# Substitutions in a minibinder for a Flavobacteriaceae excisionase family protein

The binder covers a long, largely helical surface of an excisionase family DNA binding protein from Flavobacteriaceae. A strip of leucines and isoleucines, edged with charged side chains, leads to a mixed polar and nonpolar patch.

Target sequence: MEKSILLHNITPNELKDLIIADLKIELEKILNRVNEQENYSVDEVSKLLDCSKLTVYNYIKKGVLPASKIGRRHIIKKSDLDASIKEVKSLKYKR

The starting binder, two helices joined by a loop, reads: SKEKENFVKKVTKEAKQLAKELIKNSKSSKASKIKKKSLFKKEIKKVKKRAKVLWEILIAQNQ

The predicted pose of the binder on its target:
Amino acid sequence: MEKSILLHNITPNELKDLIIADLKIELEKILNRVNEQENYSVDEVSKLLDCSKLTVYNYIKKGVLPASKIGRRHIIKKSDLDASIKEVKSLKYKR
Amino acid sequence: SKEKENFVKKVTKEAKQLAKELIKNSKSSKASKIKKKSLFKKEIKKVKKRAKVLWEILIAQNQ
């Protein structure tokens, strides 16, 4: 209801500015959330590296990507992932 | 309409520029930067949908 009231008597440029301002708030929330994430799952790493989960498991087995296990789950630290990203990208291109 | 398409294109262009600036200005690890880009791409898709809806509301309320 309040957003409908805010649209009265505004120009298309003013609407654009409102949309962009709302987007900035959402993007800043995402920045904060991602900056605080310290641990990654195999699924998250596969999406980050744009590869299959099987490929990520192989990188872990080869020792290219350090990981810890809790039960059957692998946990990859952000710092280890960051250190490994350059080497992992080189292995993708060698295929 | 043509005007709607032009509005959505303008909003989308500015959204992409804002995303690039925020990522450029943020202190980021490599993993964080890749994840931010992926999530920002999703948010830009949502903005395109929102721009279409809000344009229709704007036109309806100003007639």
């Amino acid at each position: 209801m309040e957003k409908s009231i805010l649209l009265h008597n505004i120009t298309p440029n003013e609407l654009k500015d409102l949309i962009i301002a709302d987007l900035k708030i959402e993007l800043e929330k995402i920045l904060n959330r991602v900056n605080e994430q310290e641990n990654y799952s195999v699924d998250e790493v596969s999406k980050l590296l744009d590869c299959s989960k099987l490929t990520v498991y192989n990188y872990i087995k080869k020792g290219v990507l350090p990981a810890s296990k809790i039960g059957r789950r692998h946990i990859i630290k952000k710092s280890d992932l960051d250190a490994s990203i350059k080497e992992v990208k080189s292995l993708k291109y060698k295929r | 309409s043509k005007e709607k398409e032009n509005f959505v294109k303008k909003v989308t262009k500015e959204a992409k520029q804002l995303a690039k600036e925020l990522i450029k200005n943020s202190k980021s690890s490599k993993a964080s930067k890749i994840k931010k880009k992926s999530l920002f791409k999703k948010e830009i898709k949502k903005v395109k949908k929102r721009a279409k809806v809000l344009w229709e509301i704007l036109i309806a309320q100003n007639q």

All structures here are computed, and every outcome comes from assessing those models rather than from an experiment. Each variant is compared with the parent sequence, the best design up to that point.

## A19V, K35S and F40I

Together, A19V, K35S and F40I are predicted to weaken binding. V19 gains packing against target L27, but S35 gives up the lysine's hydrogen bond to target Q37 and salt bridge to E44. Where the F40 ring covers target L27, I30 and L31, isoleucine only grazes L27. These second-helix losses probably outweigh the gain.

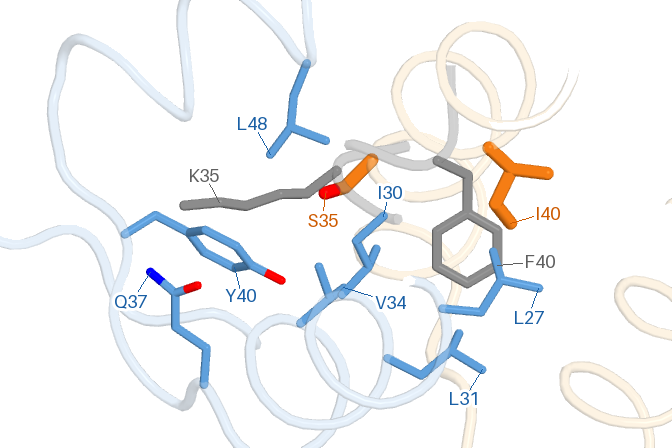
K35S and F40I near target L27, I30, L31 and Q37, with old side chains gray, new ones orange and target residues blue. In every panel, a dashed line is a polar contact in that particular model; the text follows the consensus of the predictions, so the two can differ.

## S26N and K30E

With S26N and K30E, the modelled interaction gets stronger. N26, in the loop, packs against target L31 and hydrogen-bonds to N35. E30, starting the second helix, keeps its backbone hydrogen bond to target D82 and adds a salt bridge to K89, a natural partner for an acid. Either could explain the gain, and both enter the parent sequence.

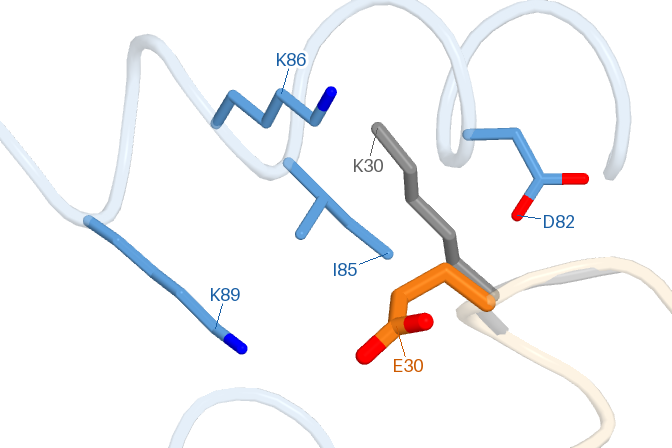
K30E beside target D82, I85 and K89.

## L18D and I34V

The L18D and I34V variant is expected to be a weaker binder. In the first helix, L18 lies against target L23, K24 and L27. Aspartate forms a salt bridge with K24 but abandons both leucines, apparently a poor exchange. V34 still touches target L48.

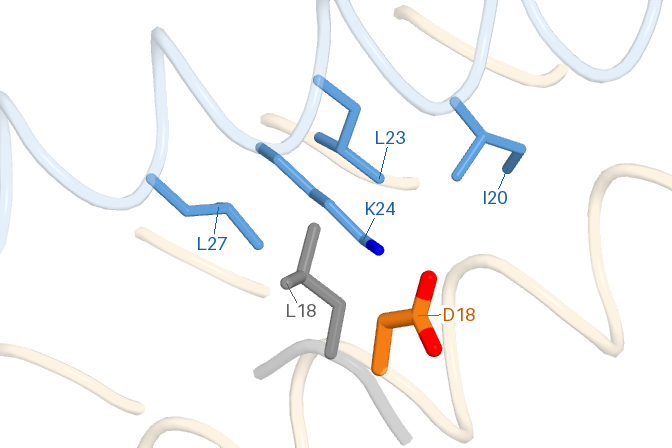
L18D beside target L23, K24 and L27.

## K10A, S32G and I34L

Combining K10A, S32G and I34L is predicted to weaken binding. A10 hardly reaches target K16, G32 loses a faint contact with target K78, and L34 only brushes target L48, where isoleucine sits firmly. Binder E30 also loses its salt bridge. The leucine suggests that shape matters at position 34 as well as hydrophobicity.

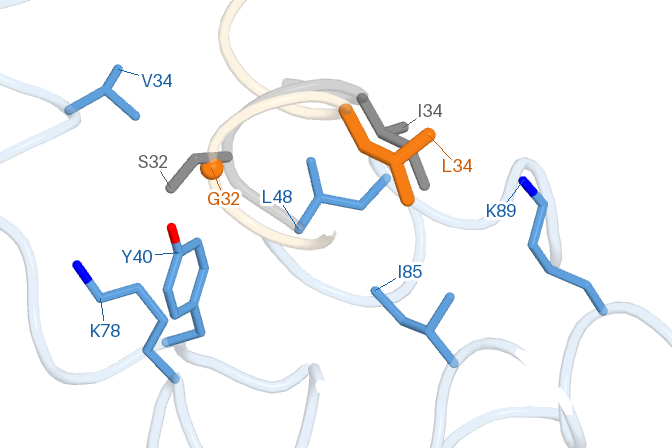
I34L and S32G near target V34, Y40, L48 and K78.

## E30H, F40V and L58I

A binder carrying E30H, F40V and L58I is predicted to bind worse. H30 reduces the salt bridge with target K89 to a hydrogen bond, and the small V40 reaches only target L27. Near the binder's C-terminus, I58 lets go of target P12 and L15, although binder I59 picks them up, so the likelier costs lie at positions 30 and 40.

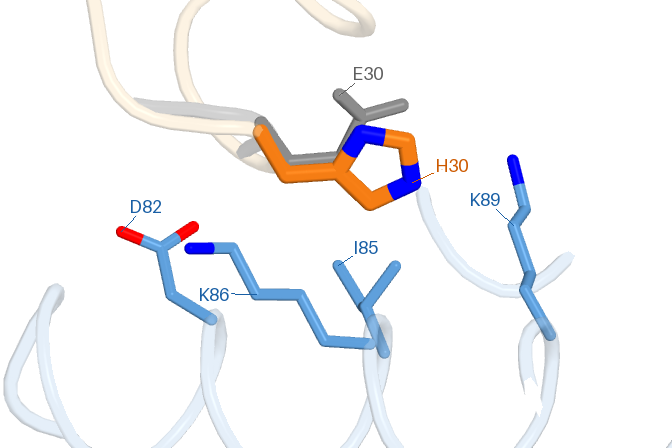
E30H with target D82, I85, K86 and K89.

## I34V, V47K and I57L

The modelled interaction gets weaker with I34V, V47K and I57L. K47, midway along the second helix, keeps target L23, reaches I19 and pairs with D22. L57 packs better on target L7, and V34 retains target L48. These contacts do not explain the decline, though placing a charge against the nonpolar strip may carry a cost.

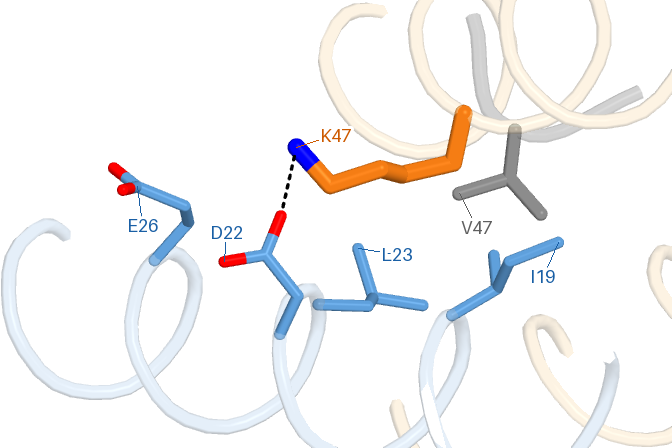
V47K among target I19, D22 and L23.

## L22I, E30Q and F40W

L22I, E30Q and F40W give what is expected to be a much weaker binder. Both I22 and W40 lose target L31, so a larger ring at position 40 does not cover more surface. Neutral Q30 loses the salt bridge to target K89 and only skims D82 and I85. Loosening two regions at once may explain the size of the drop.

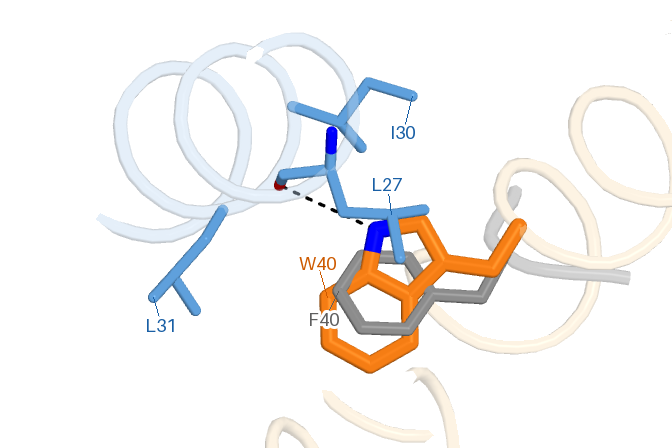
F40W against target L27, I30 and L31.

## L18Q, K35A and L54V

Introducing L18Q, K35A and L54V is predicted to weaken binding. Q18, like aspartate earlier, keeps only target K24. A35 cannot make polar bonds to target Q37 and E44, and the shorter V54 holds target L15 but loses I19. Each substitution removes contacts, so none can be singled out.

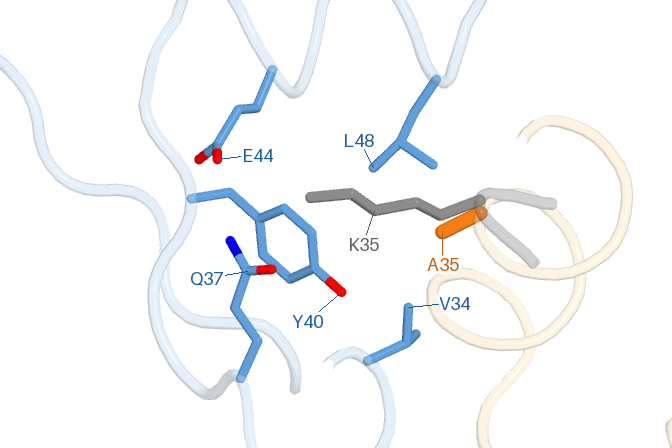
K35A near target V34, Q37 and E44.

## A31E, L39K and V47I

With A31E, L39K and V47I, the design is predicted to bind worse. K39 adds target V34 and I47 adds target I19. However, E31 loses alanine's packing on target L81 and backbone hydrogen bond to D82, and binder S29 detaches too. A larger, acidic side chain may fit poorly so close to that target aspartate.

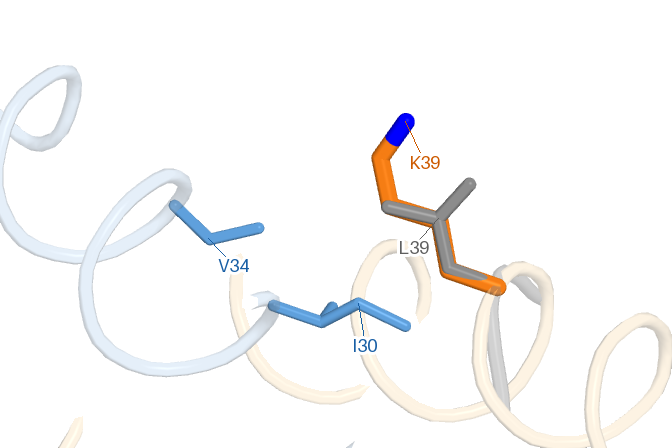
L39K near target I30 and V34, with the old binder laid onto the new pose.

## L22I and K36R

The pair L22I and K36R makes the modelled interaction weaker. R36 keeps target L31 but loses V34 and the hydrogen bond to N35, despite preserving the charge. Binder I22 and F40 both lose target L31, which suggests that even conservative substitutions can disturb neighbouring packing.

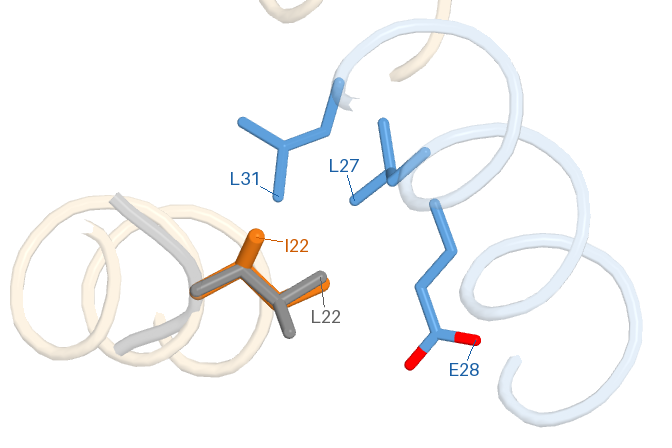
L22I beside target L27, E28 and L31.

## N6I, K10A and K36A

N6I, K10A and K36A together are predicted to strengthen binding. The substituted residues offer no direct explanation: I6 has no steady contact, and the alanines retain only faint ones, A10 with target K16 and A36 with target L31 and V34.

Elsewhere, binder V11 gains target I19, L22 shifts from target L31 to E28, and S32 hydrogen-bonds to target K78. Trimming two long lysines may let the binder settle differently. All three substitutions join the parent sequence.

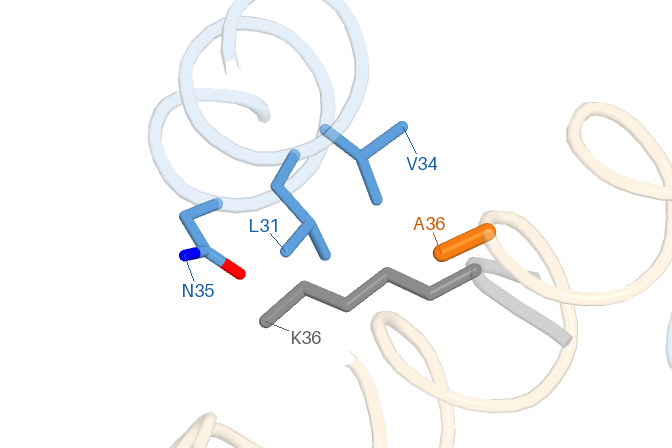
K36A near target L31, V34 and N35.

## L22E and L58M

L22E with L58M leaves predicted binding about the same. Methionine's flexible, nonpolar chain preserves leucine's contacts with target L7, I10, P12 and L15. E22 still packs on target L27, although it brings like charge near E28. Both seem tolerated, but the parent sequence stays.

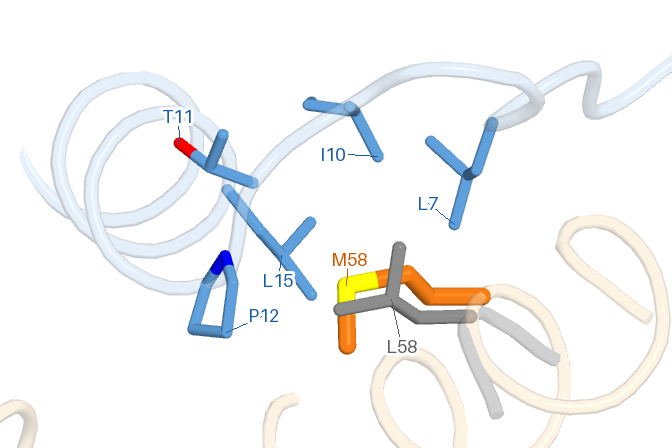
L58M against target L7, I10, P12 and L15.

## V11W and E43Y

The modelled interaction hardly changes with V11W and E43Y. In the first helix, W11 extends onto target I20 and L23. Opposite it, Y43 removes a like-charge approach to target E26 and trades L27 for L23. Binder F7, V47 and L58 each lose a contact, so the added bulk may merely redistribute packing. Neither substitution is kept.

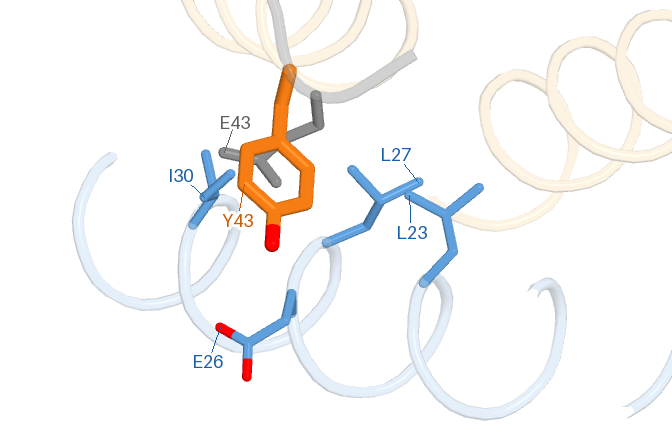
E43Y among target L23, E26, L27 and I30.

## L22Y and L58I

The variant with L22Y and L58I is expected to bind about as well as the parent sequence, which is retained. Y22 adds packing on target L31 and a hydrogen bond to E28. I58 again loses target P12 and L15, with binder I59 taking over P12. Gains and losses may cancel.

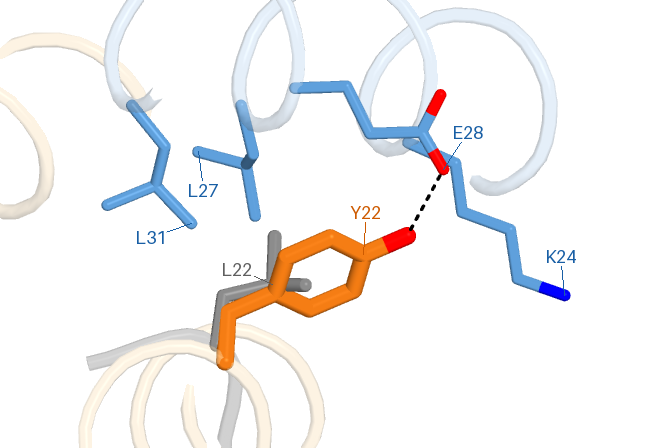
L22Y with target L27, E28 and L31.

## F7M and W55F

F7M and W55F make little difference to predicted binding and are not carried forward. M7 releases target L15 and I19, while F55 spreads from target P12 onto L15, K16 and I19. The two helices appear able to share the job of covering this patch with an aromatic ring.

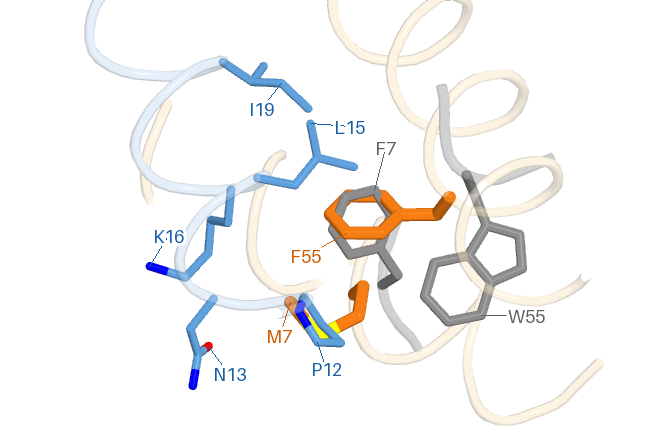
F7M and W55F around target P12, L15, K16 and I19.

## K35L, E43M and Q61V

Together, K35L, E43M and Q61V are predicted to weaken binding. M43 adds packing on target L23 and E26, but L35 gives up the bonds to target Q37 and E44. V61 loses both target L7 and a hydrogen bond to the H8 backbone. Extra nonpolar contact apparently cannot replace these polar links.

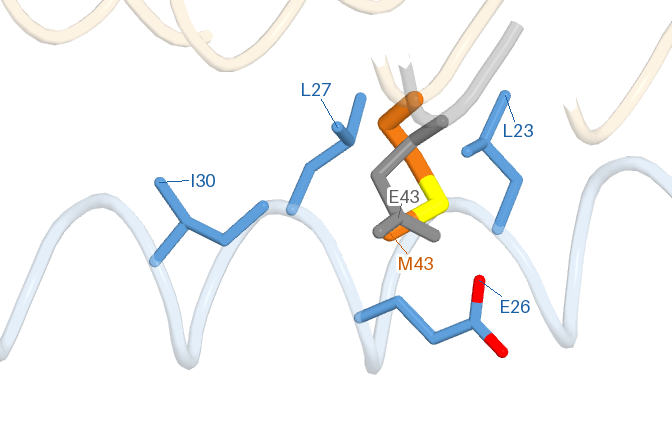
E43M beside target L23, E26, L27 and I30.

## I34V, A36G and E43Q

The modelled interaction gets weaker with I34V, A36G and E43Q. Q43 keeps target L27 and I30 while removing the like charge near E26, and V34 still meets target L48. G36 loses a faint touch on target L31, and binder S32 loses its bond to target K78. These changes are modest; glycine and valine may also destabilize the second helix.

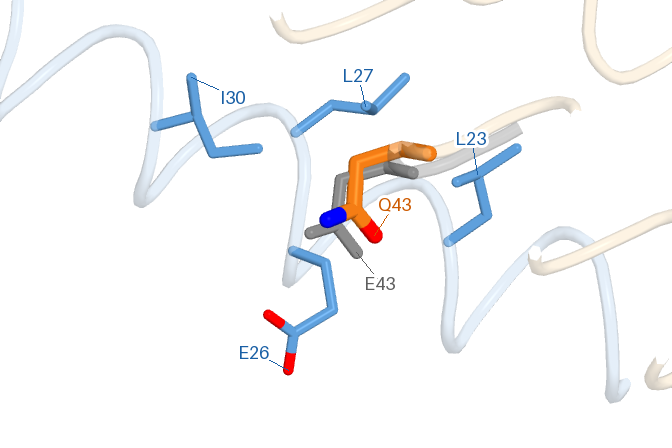
E43Q beside target E26, L27 and I30.

## What this target wants from a binder

The best design carries N6I, K10A, S26N, K30E and K36A. It is predicted to bind far better than the start, with a confidently modelled interface.

Final sequence: SKEKEIFVKAVTKEAKQLAKELIKNNKSSEASKIKAKSLFKKEIKKVKKRAKVLWEILIAQNQ

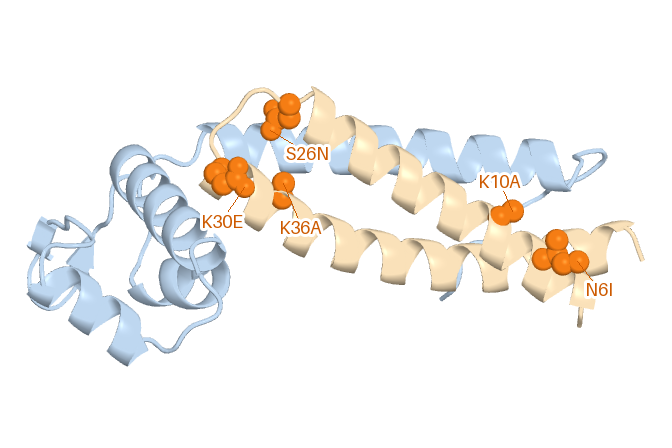
The final complex, with the target pale blue, the binder pale orange and side chains that differ from the start as orange spheres.

Because substitutions always come in groups, single-position preferences are inferences. Along the target's strip from L7 to L31, the predictions favor nonpolar coverage by binder F7, V11, L18, F40, V47, L54 and L58. Phenylalanine at 40 and leucine at 18 look especially valuable, as does isoleucine at 34 against target L48. Positions 7, 11, 55 and 58 appear to accept other sizeable nonpolar residues.

Around the strip, the predictions favor matched polar partners: binder N26 with target N35, E30 with target K89, K35 with target Q37 and E44, and Q61 with the target H8 backbone. Alanine suits binder position 31, and the best design also has it at 10 and 36.

The predictions disfavor polar residues at binder position 18, an acid at 31, and giving up the salt bridges at 30 and 35. Glycine in the second helix also appears only in variants predicted to bind worse, and added bulk or extra contacts alone do not reliably improve predicted binding.